Fitting a nanobody to the helical surface of an acyl carrier protein

A helical surface that mixes exposed hydrophobic side chains with charged ones poses a chemical problem: a binder must cover the greasy parts without stranding polar groups away from water. Here that surface belongs to the acyl carrier protein of an Omnitrophica bacterium, and the binder is a nanobody. All structures and binding changes below are computational predictions, unconfirmed by measurement.

Target sequence: MVPDNLEFQLKEIISKVVEMEPEKILPDADFMNDLGIDSLKAIEITGAIEKAFRVVVPEEQIRNIRTLNQALALTKQLLEDKD

Starting nanobody: QVQLQESGGGLVQAGGSLRLSCTYSGQISGRMVLGWFRQAPGKERETVATIPYFFDWIQYADAVKGRFTISRDNAKDTVYLEMNSLKPEDTAVYYCASATLTSSGKLEWNWGQGTQVTVSS

The predicted pose of the binder on its target:
Amino acid sequence: MVPDNLEFQLKEIISKVVEMEPEKILPDADFMNDLGIDSLKAIEITGAIEKAFRVVVPEEQIRNIRTLNQALALTKQLLEDKD
Amino acid sequence: QVQLQESGGGLVQAGGSLRLSCTYSGQISGRMVLGWFRQAPGKERETVATIPYFFDWIQYADAVKGRFTISRDNAKDTVYLEMNSLKPEDTAVYYCASATLTSSGKLEWNWGQGTQVTVSS
């Protein structure tokens, strides 16, 4: 259920939402503080993840999606919990 | 649906201060981002400041950093914009708005009617 290429899929999803080249989305770069992504785009990343993987991000966890690595860890957990 | 009502606009001298308030009601969500936006005559509407309902992902437009402060009081269902060191170029209609992330992954926007801020020299 967790794809082997999950990081690549997430990077592509985030790239589309924030309209940024995937190469600029460094794994630990903070979406807002380091990459300059506005707060609305940062919230939209959550929605794109939920749609792509058919998961629900708990509201208290949304604030933890600030980097690609954080998005990866959370998405992996949600996919493992789904099944 | 979220209903929003602005107050606190008016006429103020350059260098002065104003505090805008916005009360919101209706379907409140932890996936909601509140914000202040403005539109000057002949210009496109622009973001001034945003604040998520449950987090401190506060964002300011560069033109207002250090002069404006957004805050919220969820117990009163109110978001504020404290505007200091006002300049004539801050003259605009100021809108309060909410953007809620829906289950479809799209943002649902709700807007207030706007309040006029006029800064004279």

Numbering is sequential along each chain and follows no antibody scheme. Each variant carries substitutions in the parent sequence, meaning the best nanobody so far, and is compared with it.

V33S replaces a CDR1 valine that rests against target Leu40 and Ile43. Given this substitution, the model would expect diminished binding. No reliable pose emerges, but a small polar serine is probably a poor partner for those aliphatic side chains.

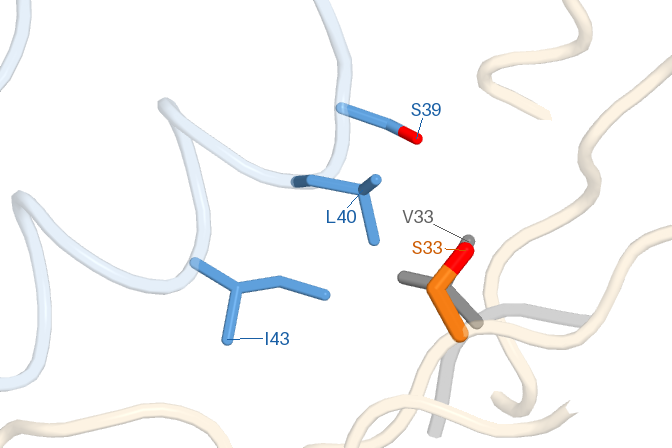
V33S, with the old side chain in gray, the new one in orange, and target Ser39, Leu40 and Ile43 in blue. In every panel, a dashed line is a polar contact in that particular model; some don't hold up in repeat predictions, and the text doesn't count them.

T50I/W57N/L101V alters CDR2 and CDR3. Thr50 hydrogen-bonds to target Ser39, Trp57 lies against target Met32, Ala42, Arg63 and Arg66, and Leu101 covers target Ile43, Thr46 and Gly47. Modeling suggests that the combination greatly loosens binding. The nanobody cannot be placed with confidence, and the lost hydroxyl, ring and reach may each contribute.

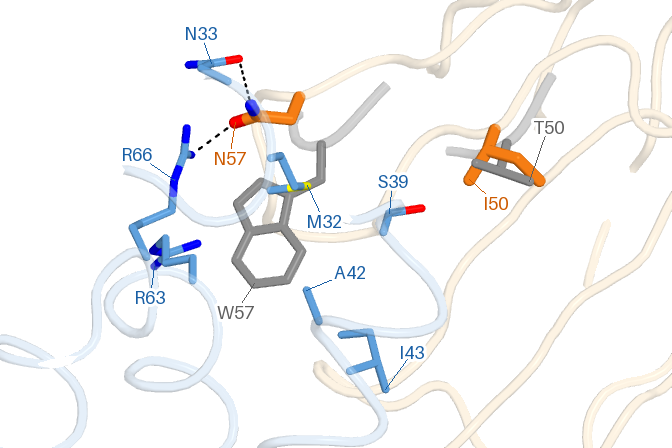
W57N and T50I near target Met32, Ser39, Ala42, Arg63 and Arg66.

S104T adds a methyl group to a CDR3 serine that only grazes target Lys51. As a result, predicted affinity holds, and the parent sequence stays. Threonine remains just as peripheral, which probably explains the indifference.

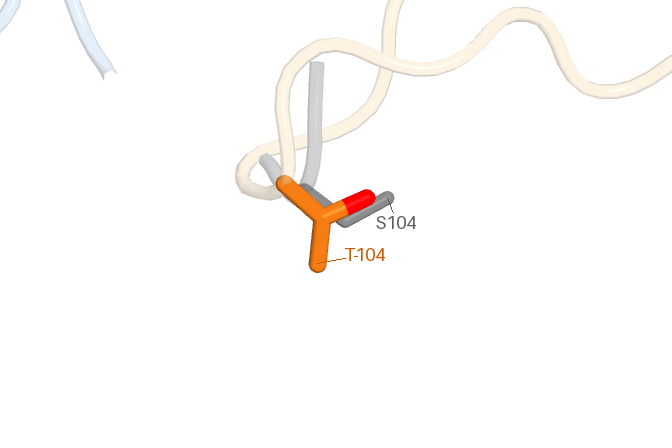
S104T, with no target residue close enough to draw.

F55W enlarges a CDR2 ring that sits against target Ile43, Ile62 and Arg63. Given F55W, the model would expect improved binding, and this variant becomes the parent sequence. Tryptophan keeps the same partners and plausibly covers them more fully. Binder Val33 also gains contact with target Ser39, and binder Leu107 with target Ile43.

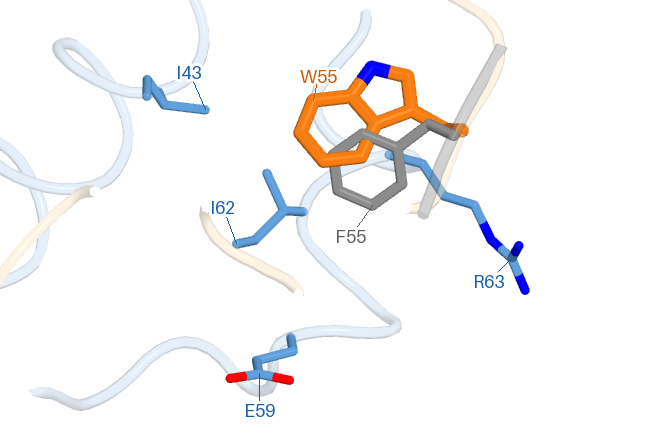
F55W beside target Ile43, Glu59, Ile62 and Arg63.

A99W replaces a CDR3 alanine just within reach of target Leu40 and Ile43. The modeled complex suggests that it loosens binding. Trp99 contacts both, plus target Glu44, and hydrogen-bonds to the Leu40 backbone, but binder Thr50 loses its bond to target Ser39. The added bulk may disturb more than it contributes.

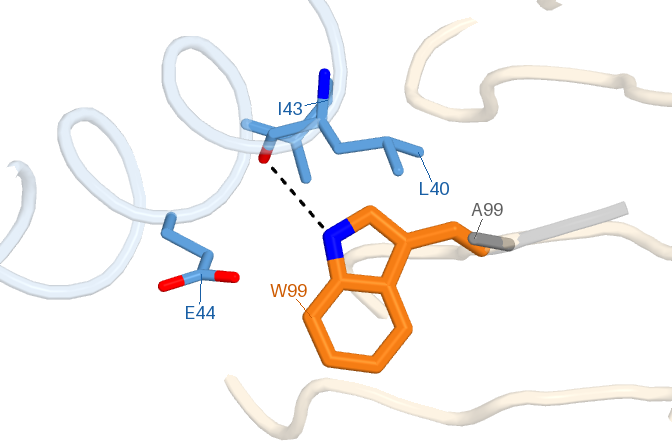
A99W beside target Leu40, Ile43 and Glu44.

L101F puts a ring where leucine covers target Ile43, Thr46 and Gly47. As a result, predicted affinity decreases sharply. Phe101 keeps target Gly47 and reaches Glu44 but leaves Ile43 and Thr46, suggesting that a rigid ring fits this stretch of helix poorly.

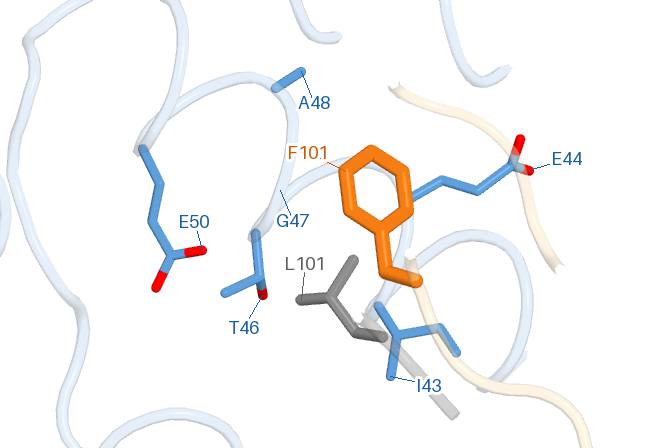
L101F near target Ile43, Glu44, Thr46 and Gly47.

L101Q exchanges the same leucine for a polar amide. Given this substitution, the model would expect diminished binding. Gln101 retains only target Ile43, and the bond from binder Thr50 to target Ser39 disappears. Both shape and nonpolar character seem to matter here.

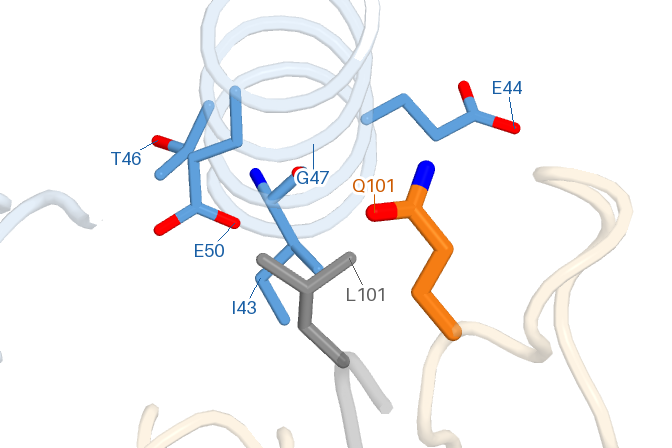
L101Q near target Ile43, Thr46 and Gly47.

R31I/Y53R/E108Y changes one residue in each CDR. Arg31 forms a salt bridge with target Glu50 and touches Glu59, while binder Tyr53 and Glu108 have no steady partners. The modeled complex suggests that the trio tightens binding, and it becomes the parent sequence.

None of the new side chains steadily touches the target, but the pose shifts. Binder Met32, Thr50 and Phe54 now meet target Ile62, Leu40 and Glu59, respectively. Binder Val33 leaves target Ser39 and Ile43, and Thr50 gives up its hydrogen bond. These exchanges do not clearly explain the gain, and no single substitution can be credited.

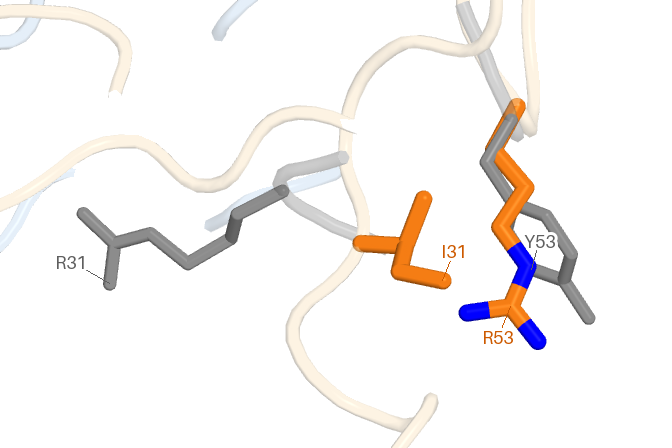
R31I and Y53R, with the old binder laid onto the new pose and no target residue close enough to draw.

L107Y replaces a CDR3 leucine that lies against target Leu40 and Glu44 and hydrogen-bonds to the latter through its own backbone. As a result, predicted affinity falls steeply. There is no dependable pose, but tyrosine may be too bulky for so close an approach.

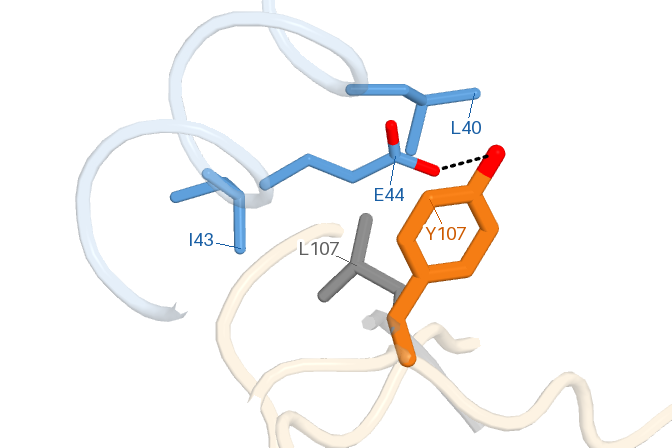
L107Y beside target Leu40, Ile43 and Glu44.

W55L/Y108E/W109I removes the tryptophan on target Ile43, Ile62 and Arg63, restores glutamate at a noncontacting position, and removes the tryptophan on target Leu40. Given these substitutions, the model would expect greatly diminished binding. Leu55 misses target Ile43 and Ile109 finds no steady partner, so lost aromatic surface is a plausible cause, though the restored charge could contribute.

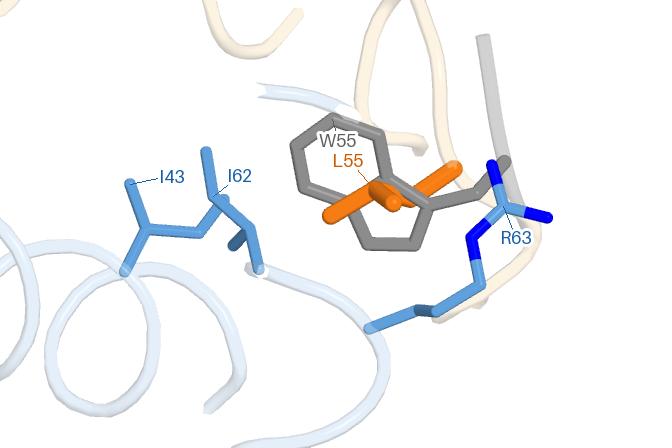
W55L beside target Ile43, Ile62 and Arg63.

L101V/S104R/G105L shortens the leucine on target Thr46 and Gly47 and enlarges two CDR3 neighbors. Ser104 skims target Lys51, and Gly105 skims target Glu44, Gly47 and Ala48. Modeling suggests much looser binding. The pose is unresolved, and either reduced reach or a crowded loop could be responsible.

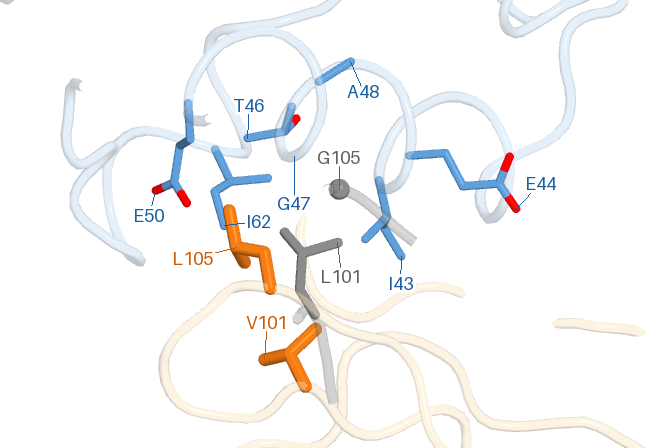
L101V and G105L near target Glu44, Thr46, Gly47 and Ala48.

Q59V replaces a CDR2 glutamine that hydrogen-bonds to both the side chain and backbone of target Ser39. As a result, computed affinity decreases sharply. No trustworthy pose remains, and valine's inability to form those side-chain bonds is a likely reason.

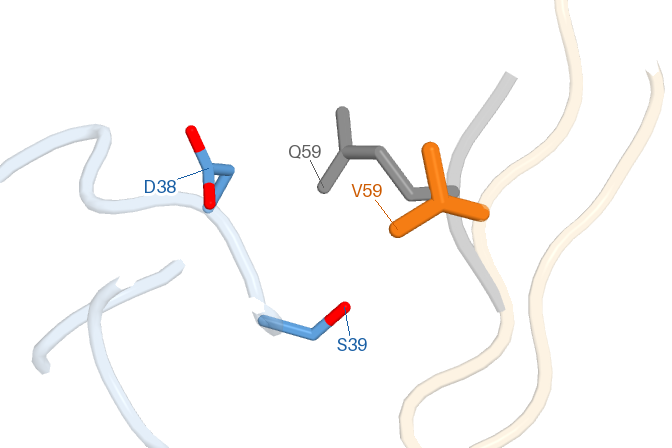
Q59V beside target Asp38 and Ser39.

W57Q/K106A/L107F changes the tryptophan on target Met32, Ala42, Ile43 and Arg63, a lysine near the like-charged target Lys41, and the leucine on target Leu40 and Glu44. Given this set, the model would expect much weaker binding. Placement becomes uncertain, and any relief of repulsion is presumably outweighed by disrupted packing.

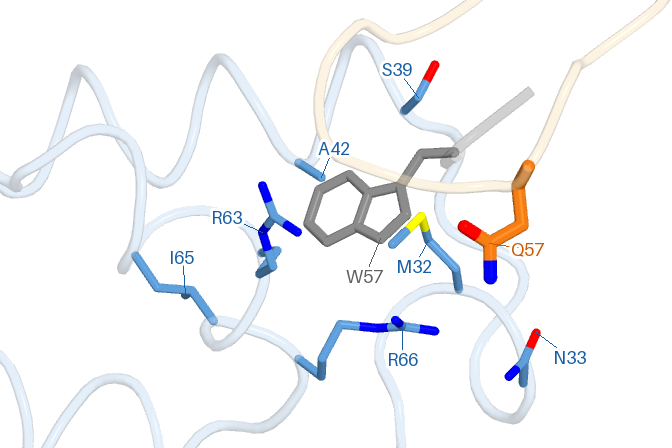
W57Q near target Met32, Ala42, Arg63 and Arg66.

F54Y/W55F/W109Y exchanges aromatics. Phe54 touches target Glu59, Trp55 covers target Ile43, Ile62 and Arg63, and Trp109 meets target Leu40. The modeled complex suggests that this loosens binding. Tyr54 keeps its partner and adds a backbone hydrogen bond to target Arg63, and Phe55 keeps its contacts, but Tyr109 only brushes target Leu40. The smaller rings probably bury less surface.

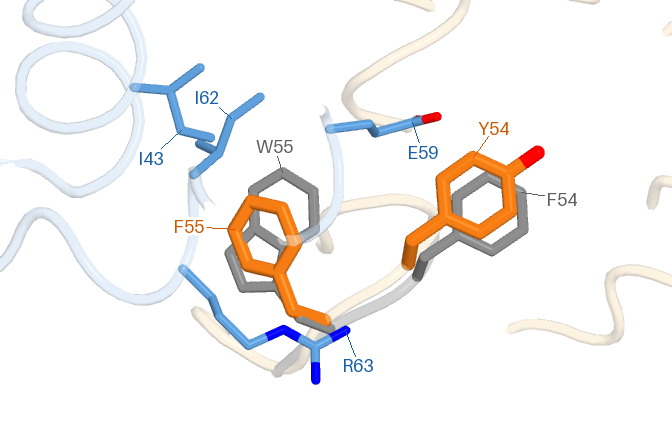
W55F and F54Y beside target Ile43, Glu59, Ile62 and Arg63.

Q59F/S104D/G105Y replaces the glutamine bonded to target Ser39, along with the small CDR3 residues that skim the target helix between Glu44 and Lys51. As a result, predicted affinity drops greatly. Without a reliable pose, lost hydrogen bonds and loop crowding both remain possible causes.

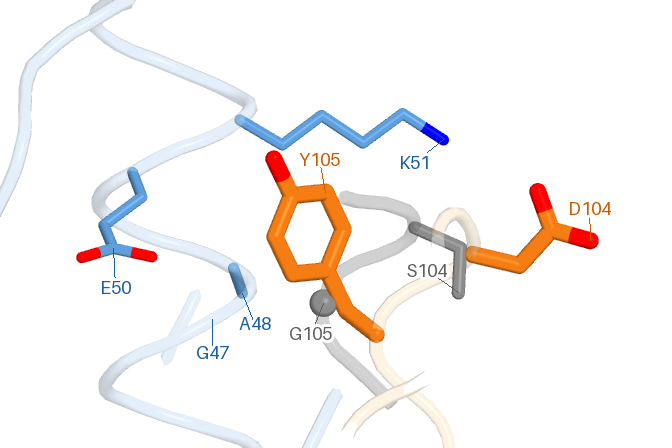
G105Y and S104D near target Gly47, Ala48, Glu50 and Lys51.

G105R changes only the glycine lying lightly against target Glu44, Gly47 and Ala48. Given G105R, the model would expect greatly diminished binding. Arg105 forms a salt bridge with target Glu50, but the pose shifts: binder Trp57 leaves target Ile43 and Arg63, and binder Thr50 leaves target Leu40. Making room for a large side chain apparently costs more than the new contacts repay.

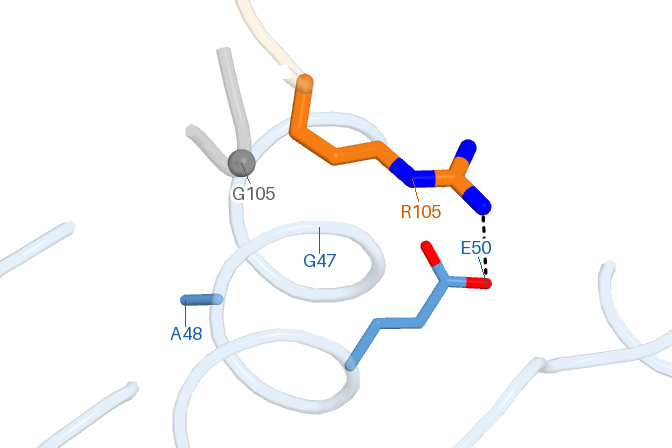
G105R beside target Gly47, Ala48 and Glu50.

L101V/S104Y/L107M alters the leucine on target Thr46 and Gly47, the serine near target Lys51, and the leucine on target Leu40 and Glu44. Modeling suggests that this loosens binding considerably. The geometry is uncertain, but hydrophobicity alone may not replace leucine's shape, and the tyrosine could also interfere.

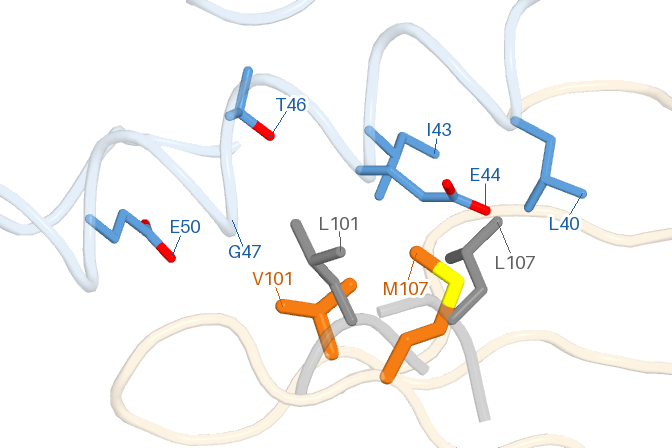
L107M and L101V near target Leu40, Glu44, Thr46 and Gly47.

W57F/S103H/L107W shrinks the ring on target Met32, Ala42, Ile43 and Arg63, replaces a CDR3 serine grazing target Lys51, and enlarges the residue on target Leu40 and Glu44. As a result, expected affinity decreases steeply. No convincing pose emerges, perhaps because one site is underfilled and another overfilled.

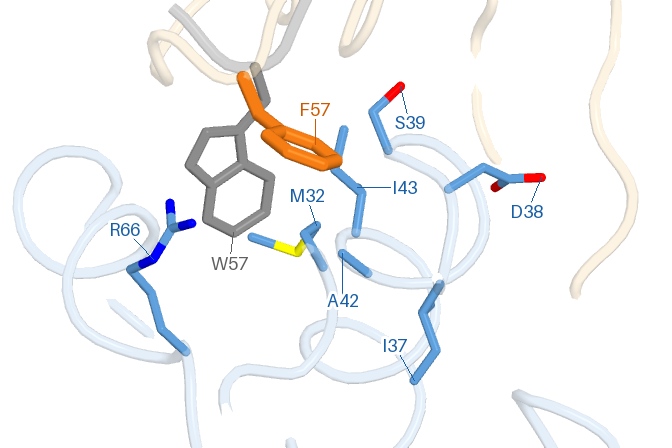
W57F near target Met32, Ser39, Ala42 and Ile43.

The best design overall carries F55W and R31I/Y53R/E108Y. It is predicted to bind far better than the starting nanobody, with moderate confidence in the modeled interface.

Final nanobody: QVQLQESGGGLVQAGGSLRLSCTYSGQISGIMVLGWFRQAPGKERETVATIPRFWDWIQYADAVKGRFTISRDNAKDTVYLEMNSLKPEDTAVYYCASATLTSSGKLYWNWGQGTQVTVSS

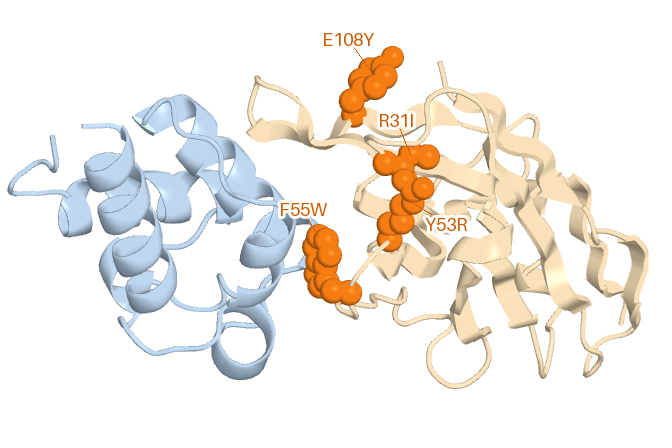
The final complex, with the target pale blue, the binder pale orange, and side chains that differ from the start as orange spheres.

The predictions favor broad aromatic coverage from CDR2, with Trp55 on target Ile43, Ile62 and Arg63, and Trp57 on target Met32, Ala42, Ile43 and Arg63. Alongside them, binder Phe54 meets target Glu59 and binder Met32 meets target Ile62. Target Ser39 calls for a hydrogen-bonding partner, supplied by binder Gln59. In CDR3, the predictions favor Leu101 over target Thr46 and Gly47, and Leu107 against target Leu40 and Glu44, while binder Val33, Thr50 and Trp109 complete the cover of Leu40. The evidence for Trp57 and Trp109 rests on their contacts and on combined substitutions, and Ile31, Arg53 and Tyr108 are favored only as a set.

In the binder, the predictions argue against bulky replacements for Ala99 or Gly105, aromatic rings at 101 or 107, polar replacements at 33 or 101, and a nonpolar residue at 59. On this surface, they favor preserving the existing fit over adding a hydrogen bond or salt bridge that disturbs it.